# A nanobody against a Bacteroidia Knr4/Smi1-like domain-containing protein

Target: MGIKFYDTEKAISKFDFENIEKILTFRLPEEYKTHLLMYNGGRCKPNIFSFIEEGKISKSSIDWFLAIYEGKYDNLNTYINMYKFEQKRIPFYLVPIAHDAGGNLICISCSESDYGYIYFWDHEKEQNHAHTDYWGNIYLIDKSFNRFITNLKFK

Starting nanobody: QVQLQESGGGLVQAGGSLRLSCAASGRTRIIYLMGWFRQAPGKEREFVAAVQLSDGSTYNADSVKGRFTISRDNAKNTVSLQMNSLKPEDTAVYYCAAYTLPSRSLERPNYWGQGTQVTVSS

In silico complex, binder last:
Amino acid sequence: MGIKFYDTEKAISKFDFENIEKILTFRLPEEYKTHLLMYNGGRCKPNIFSFIEEGKISKSSIDWFLAIYEGKYDNLNTYINMYKFEQKRIPFYLVPIAHDAGGNLICISCSESDYGYIYFWDHEKEQNHAHTDYWGNIYLIDKSFNRFITNLKFK
Amino acid sequence: QVQLQESGGGLVQAGGSLRLSCAASGRTRIIYLMGWFRQAPGKEREFVAAVQLSDGSTYNADSVKGRFTISRDNAKNTVSLQMNSLKPEDTAVYYCAAYTLPSRSLERPNYWGQGTQVTVSS
């Protein structure tokens, strides 16, 4: 039983990543870029994922994957600019790739130590980082984008 | 993080008008949209109206179009809901809501107020 992707935006090409990666100053993982070339943003079913949050299993759902397009909403460039550069609310090497219904982010790491790892960013547990590098609101979901996708459940 | 406080609820006769206000405090610069939901007894909370703080774009549920007008005052970090031509079915607890994500999904705001009662008598 496969995963259905729908409500995707107009297809993109590999050249659409050049501007984003220039702004980021690092490369996005190839598994994620391959997905975007096939499914530019949108929604999916199944869409439920699990992760360990402070010793307990937590679940959430993908609401929208972010798209490379000119639209105002669920836009990858907009989320990168807003969360990373304007508001500085996520670590330097994390890139938002989707969100859930509750205002939380799904992010992919571009750091050498955990390249391609998928993280949940919990907006309710966000802390002021003006005086600390501690990130106490970020939880590992999966160790690659393809594992993240293949592990999605209906419940 | 973000706190929302409603005011302006009360009792009003059918056909009357009421104006709700919501003040935001805390980390208000992360708010993208502010709006209103309502919940009648025994029903699920439903979207009423929202306004984008940066450009004033508004969104209204079909059930209130032409009767309710949402507006913003960015200097005071407030939004208001002008409710005209009120009907008994508008009776509900009205909740202020804030969104910090630029998303097409309006079903789940990121922050909620405590709610204010609006009662429309016939």
């Amino acid at each position: 039983m496969g995963i259905k992707f729908y409500d995707t935006e107009k297809a993109i090409s590999k050249f659409d990543f050049e501007n984003i990666e220039k702004i980021l100053t690092f490369r996005l993982p190839e598994e994620y870029k391959t997905h975007l070339l096939m499914y530019n943003g949108g929604r999916c079913k199944p869409n439920i994922f699990s992760f360990i949050e402070e010793g307990k299993i937590s679940k959430s759902s993908i609401d929208w994957f972010l798209a490379i397009y000119e639209g105002k909403y669920d836009n990858l460039n907009t989320y990168i600019n807003m969360y990373k550069f304007e508001q500085k609310r996520i670590p330097f090497y994390l890139v938002p790739i989707a969100h859930d219904a509750g205002g939380n982010l799904i992010c992919i790491s571009c750091s050498e130590s955990d390249y391609g790892y998928i993280y949940f960013w919990d907006h309710e547990k966000e802390q002021n980082h003006a005086h600390t590098d501690y990130w106490g609101n970020i939880y590992l979901i999966d160790k690659s984008f393809n594992r993240f996708i293949t592990n999605l459940k209906f419940k | 993080q973000v706190q929302l406080q409603e005011s302006g609820g009360g009792l009003v006769q059918a056909g009357g008008s009421l104006r709700l206000s919501c003040a935001a405090s805390g980390r208000t610069r992360i708010i993208y949209l502010m709006g209103w939901f309502r919940q009648a007894p025994g029903k699920e909370r439903e979207f009423v109206a929202a306004v984008q703080l940066s450009d004033g774009s508004t969104y209204n549920a079909d059930s209130v179009k032409g009767r309710f007008t949402i507006s913003r005052d960015n200097a005071k970090n407030t939004v208001s809901l002008q409710m005209n031509s009120l009907k008994p079915e508008d009776t509900a607890v009205y909740y202020c809501a804030a969104y910090t994500l630029p998303s097409r999904s309006l079903e789940r705001p990121n922050y909620w107020g405590q709610g204010t009662q609006v009662t429309v008598s016939s």

The site centres on target Trp64 and His99 in strands, Tyr79, Met82 and Tyr83 in helix, and a loop carrying Lys72, Tyr73 and Asp74. The nanobody covers this surface with CDR3, while CDR2 meets target Lys72 and Tyr73, and CDR1 reaches target Tyr73, Arg89 and Glu126.

Numbering is sequential along each chain, and residues belong to the nanobody unless marked as the target's. All structures and effects come from a prediction model, and real binding may differ. Each mutant is built on and compared with the baseline, the best design so far.

## CDR2 and the CDR3 flank

The complex bearing Tyr59→Asn is predicted to be about as tight as the starting one. Tyr59 in CDR2 hydrogen-bonds to target Tyr73, whereas the shorter asparagine finds no lasting partner. That bond appears dispensable, and the baseline stays.

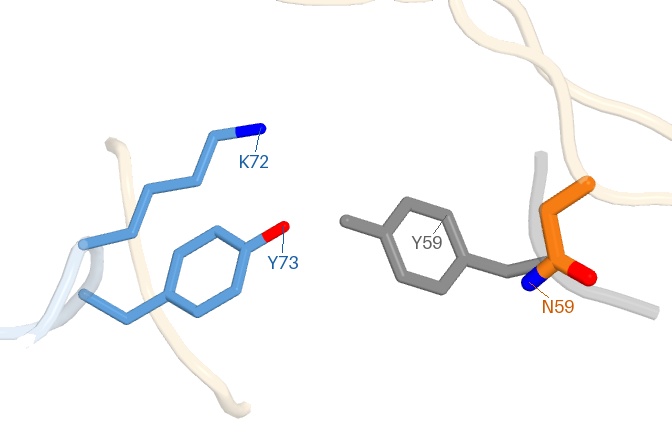
Tyr59→Asn beside target Lys72 and Tyr73, with the old side chain gray, the new one orange and target residues blue. The close-ups each come from a single predicted structure, whose polar contacts are dashed; only those that persist from model to model count as bonds in the text.

The Arg108→Tyr mutant is expected to bind about as well, and is not kept. Either side chain rests against target Ala101, so a ring seems an adequate substitute on this CDR3 flank, even though Ser105 loses its hydrogen bond to target Trp64.

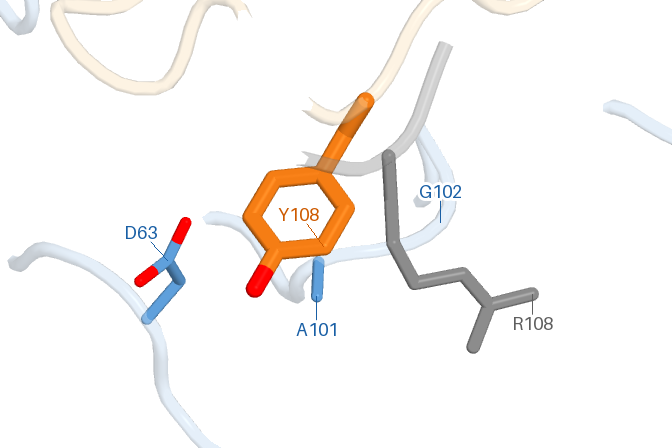
Arg108→Tyr near target Asp63, Ala101 and Gly102.

Engineered into the baseline, Tyr59→Ala preserves predicted binding. The hydrogen bond to target Tyr73 goes again, and Tyr111 comes away from target His123. Tyr59 stays, though its ring apparently contributes little.

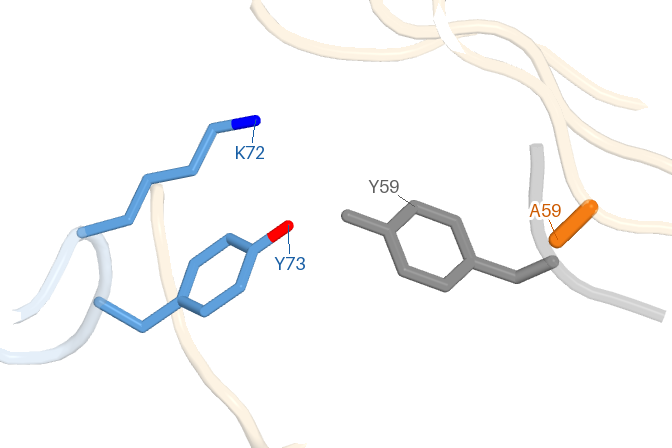
Tyr59→Ala beside target Lys72 and Tyr73.

## The CDR3 core and the target's Lys72–Asp74 loop

Per the model, Leu101→Met probably enhances recognition of the target. Leucine lies against target Tyr79, Tyr83, His99 and Gly103; methionine exchanges target Tyr83 for Leu105 and keeps the rest. Its flexible, unbranched chain may settle more easily into this largely aromatic pocket. Met101 enters the baseline.

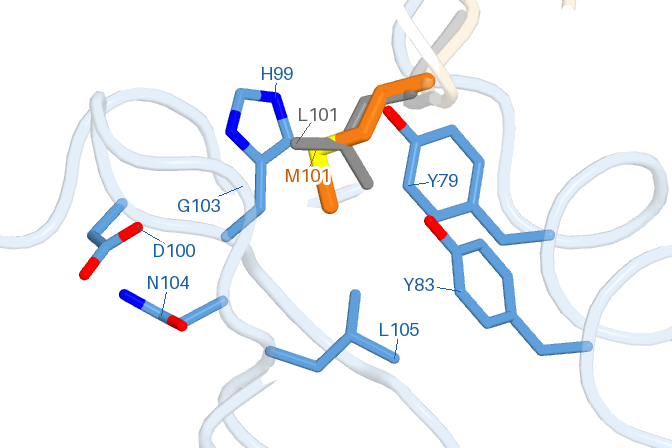
Leu101→Met among target Tyr79, Tyr83, His99, Gly103 and Leu105.

With Gln52→Lys/Met101→Leu, predicted binding suffers badly, and the pair is dropped. The model cannot place this nanobody reliably, so there are no new contacts to read. Gln52 hydrogen-bonds to target Lys72, and a lysine here would bring like charges together. Since the starting design accommodates Leu101, I suspect Lys52, although it is not tested alone.

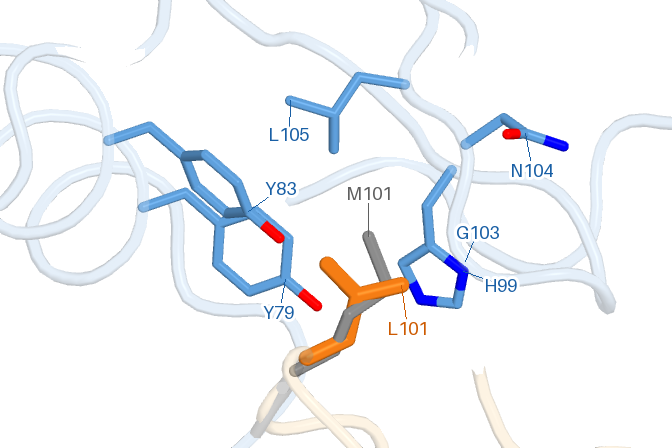
The Met101→Leu replacement among target Tyr79, Tyr83 and His99.

Pro102→Tyr is expected to impair binding severely. Proline nestles against target Tyr79 and Met82, while its backbone hydrogen-bonds to target Tyr79 and the backbone of target Asp74. The mutant has no dependable docking arrangement. Proline, which stays, probably shapes the turn for those bonds in a space too small for tyrosine.

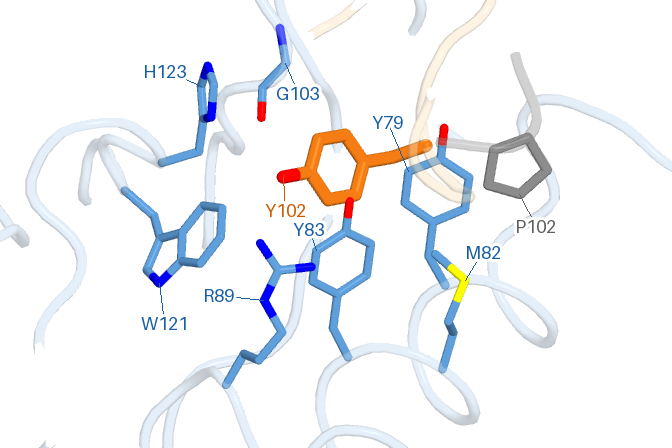
Pro102→Tyr laid onto the baseline's pose, near target Tyr79, Met82 and Tyr83.

The complex bearing Ser103→Phe is predicted to be far looser than the baseline's. The serine hydroxyl bonds to target Asp74 and His99. Phenylalanine cannot do that and probably crowds the site, though the mutant's placement is too uncertain to show it.

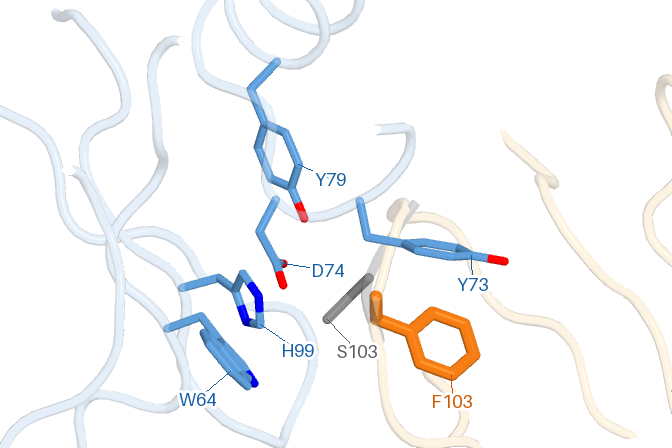
Ser103→Phe among target Trp64, Asp74, Tyr79 and His99.

The Ser103→Asp mutant binds worse in the model. Serine's hydrogen bonds vanish, and the new carboxylate sits near target Asp63, where repulsion is likely. The disturbance spreads: Arg104 loses its backbone bond to target Asp74, Ser105 its bond to target Asp63, and Tyr32 its contact with target Tyr73. Ser103 is retained.

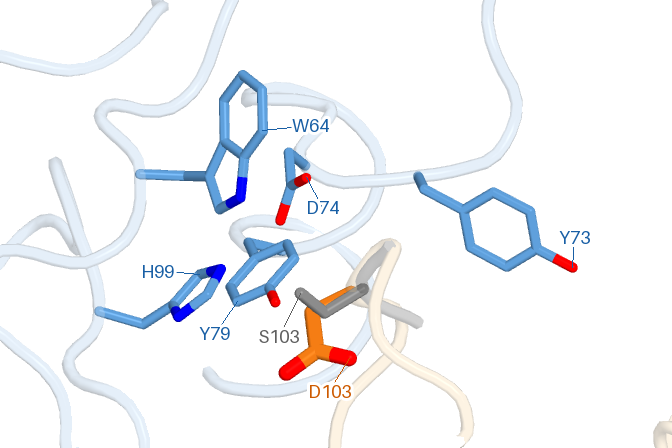
Ser103→Asp among target Trp64, Tyr73, Asp74 and His99.

Introduced into CDR1, Tyr32→Asp loosens predicted binding and is discarded. The tyrosine leans on target Tyr73, while aspartate makes no stable contact. Trading an aromatic neighbour for an unpartnered charge plausibly accounts for the loss.

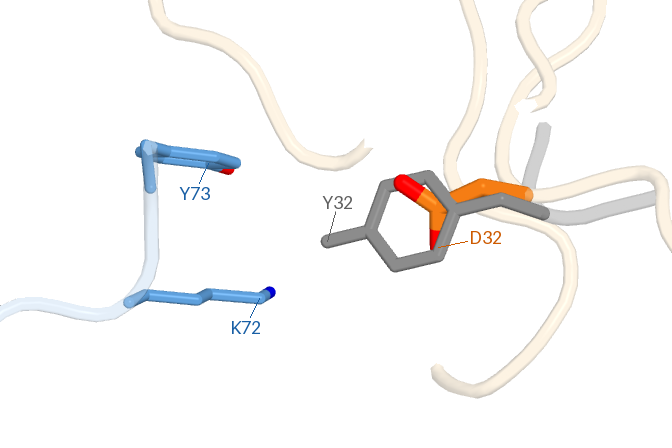
Tyr32→Asp beside target Lys72 and Tyr73.

## Around target Trp64 and Gly103

According to the model, Arg104→His/Asn110→His probably enhances recognition. His104 gives up arginine's salt bridges to target Glu9 and Asp74, but still lies against target Trp64, Tyr73 and Asp74, hydrogen-bonding to the last through both backbone and side chain. His110 sits on target Gly102 and Gly103, which the baseline's asparagine only grazes; glycines leave the backbone exposed, which may suit a flat ring. Tyr32 meanwhile leaves target Tyr73. Both replacements are carried forward, with their shares of the gain unresolved.

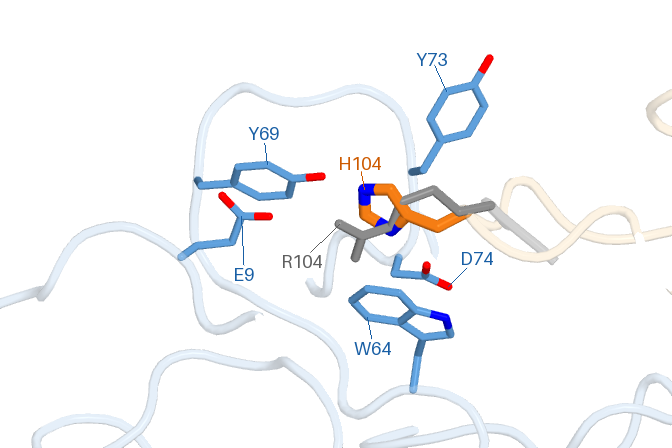
The Arg104→His replacement among target Glu9, Trp64, Tyr73 and Asp74.

With His104→Tyr, computed binding suffers greatly, so histidine stays. Tyrosine keeps contact with target Trp64 and Tyr73 and gains a hydrogen bond to target Tyr69, but holds target Asp74 only through the backbone bond. Arg29 and Ile30 also lose target Gln87. A side-chain grip on target Asp74 may matter more than extra aromatic surface.

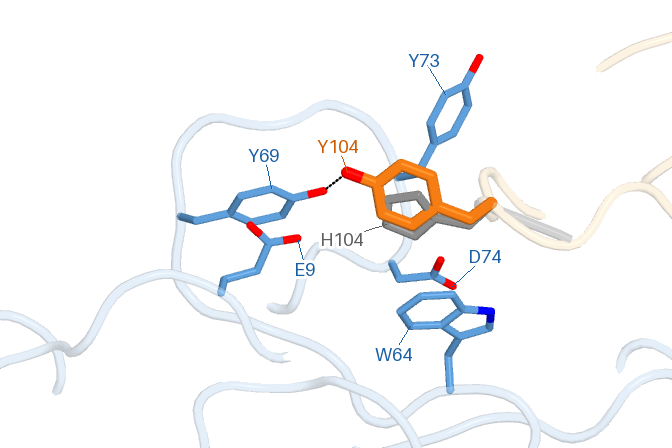
His104→Tyr among target Trp64, Tyr69, Tyr73 and Asp74.

Ile31→Leu/His104→Arg probably makes no difference to modelled binding, and is not adopted. Neither residue at 31 engages the target steadily, while Arg104 restores the salt bridges to target Glu9 and Asp74. Ser105 and His110 gain hydrogen bonds to target Trp64 and Gly103 respectively, and Tyr111 loses one to target His123. This hints that histidine and arginine serve equally well at 104.

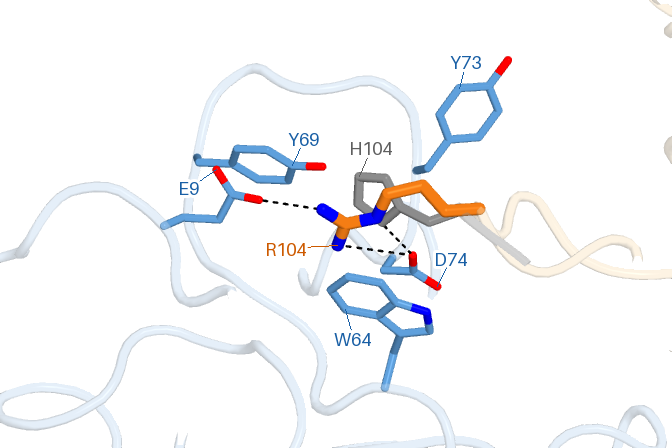
The His104→Arg replacement near target Glu9, Trp64 and Asp74.

The complex bearing Thr100→Val is predicted to be tighter, and becomes the baseline. Threonine only brushes target Met82 and Tyr83, and valine is just as lightly placed by target Tyr83, Gly103 and His123, so local contacts do not explain the gain. Further out, Gln1 gains contact with target Glu124, and Arg27 with target His123 and Glu126, while Arg29 and Ile30 release target Gln87 and Tyr111 stops resting on target His123. Swapping a hydroxyl for a methyl may subtly reseat the loops.

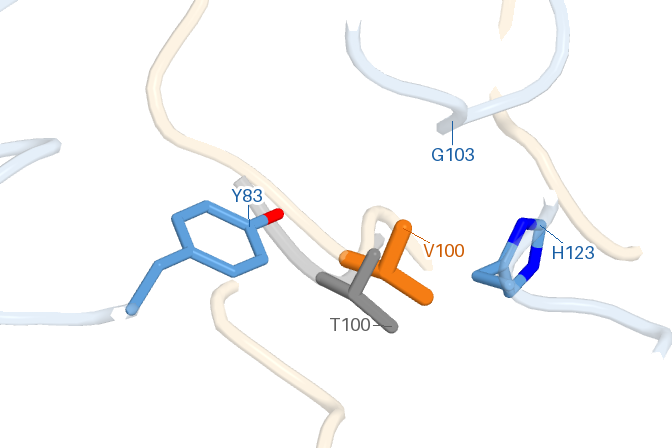
Thr100→Val near target Tyr83, Gly103 and His123.

The His104→Arg mutant is expected to bind about as well as this baseline. Arginine keeps the packing and again pairs with target Glu9 and Asp74, and Tyr59 bonds to target Tyr73. Histidine stays, but either way of holding target Asp74 seems sufficient, which points indirectly to His110 as the source of the earlier paired gain.

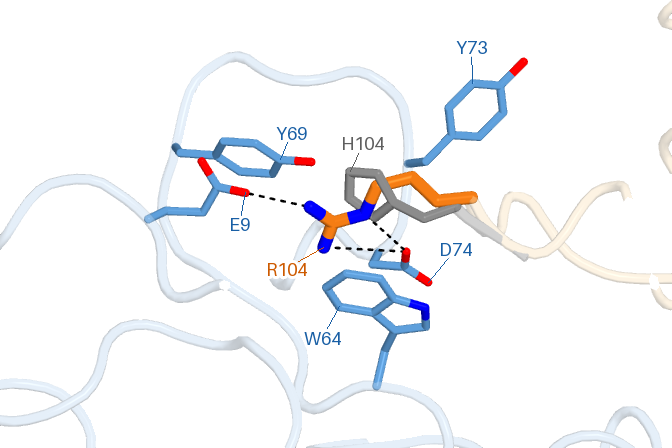
His104→Arg among target Glu9, Trp64, Tyr73 and Asp74.

## Along target His99 and Asp63

Built into the baseline, Arg29→Ser/Met101→Leu preserves predicted binding and is not taken up. Position 29 has no persistent contact either way, and leucine touches target Tyr79, His99 and Gly103, just as methionine now does. Tyr59 gains a bond to target Tyr73, and Val100 settles on target Gly103. Methionine no longer reaches target Leu105 in this baseline, so its earlier advantage may depend on context, though Ser29 could mask a difference.

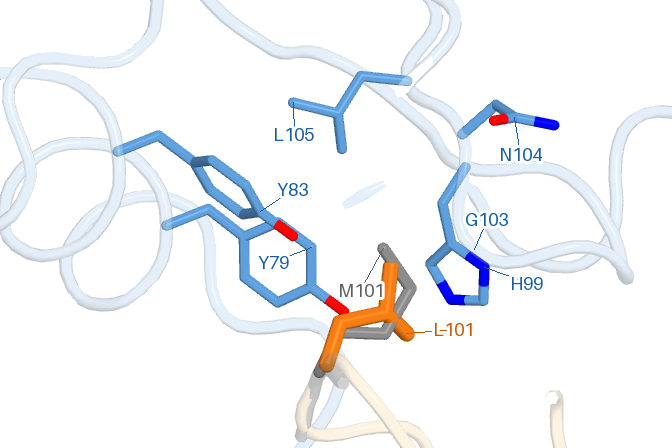
The Met101→Leu replacement near target Tyr79, His99, Gly103 and Leu105.

Per the model, Ser103→Thr probably leaves recognition intact. Threonine keeps the hydrogen bonds to target Asp74 and His99 and adds packing against that histidine, while Val100 meets target Gly103. Serine stays; set beside phenylalanine and aspartate, this suggests that the position needs a small, neutral hydroxyl side chain.

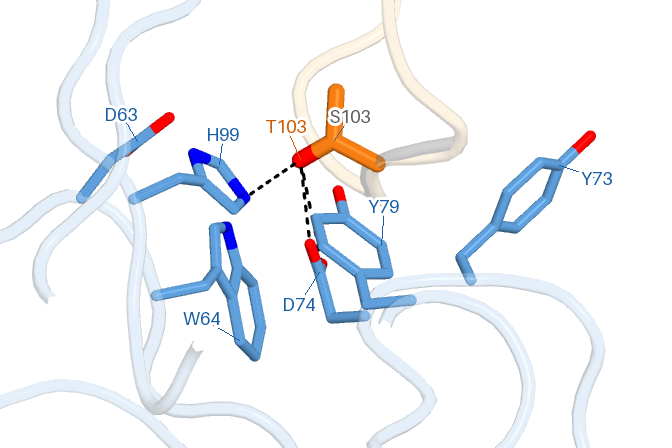
Ser103→Thr among target Asp63, Trp64, Asp74 and His99.

As for Ser105→Asp, predicted binding is essentially unaffected, and the baseline stands. Serine's hydrogen bonds to target Asp63 and Trp64 disappear, and the carboxylate lies close to that same target aspartate. These contacts do not explain the tolerance, since they would suggest a penalty.

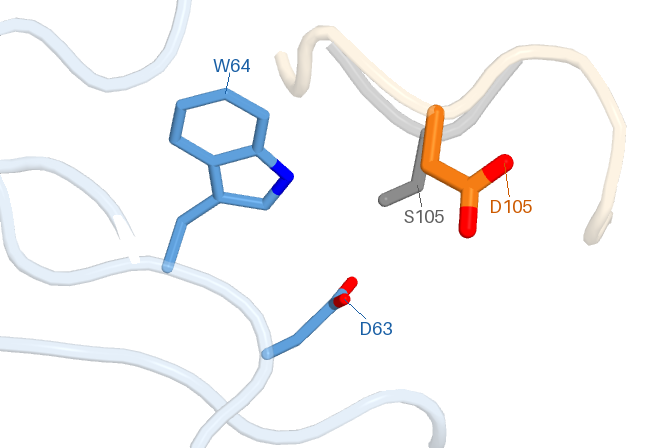
Ser105→Asp beside target Asp63 and Trp64.

## The interface as a whole

The best design carries Thr100→Val/Leu101→Met/Arg104→His/Asn110→His. It is predicted to bind far better than the starting nanobody, and its interface is modelled with confidence.

Final nanobody: QVQLQESGGGLVQAGGSLRLSCAASGRTRIIYLMGWFRQAPGKEREFVAAVQLSDGSTYNADSVKGRFTISRDNAKNTVSLQMNSLKPEDTAVYYCAAYVMPSHSLERPHYWGQGTQVTVSS

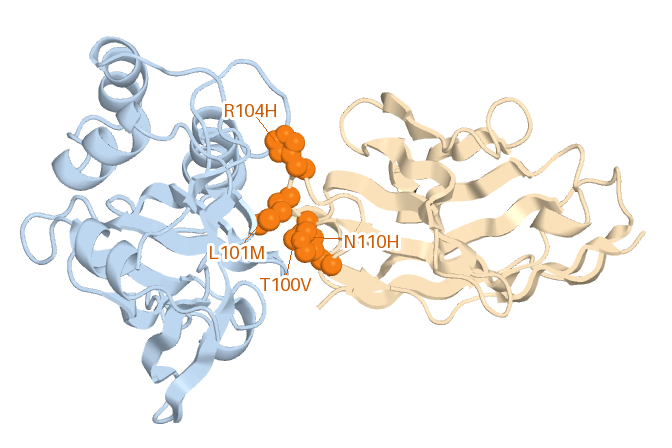
The final complex, with the target pale blue, the nanobody pale orange and side chains that differ from the start as orange spheres.

The predictions favor an interface carried by CDR3 residues 101 to 104. They call for methionine or, in some contexts, leucine at 101 against target Tyr79 and His99; proline at 102; serine or threonine at 103 to bond with target Asp74 and His99; and histidine or arginine at 104 to lie on target Trp64 and Tyr73 while holding target Asp74. Around this core they favor valine at 100 and probably histidine at 110, whereas positions 59, 105 and 108 tolerate the replacements tried.

They argue against tyrosine at 102 or 104, phenylalanine at 103, aspartate at 32 or 103 and, less certainly, a positive charge at 52 facing target Lys72.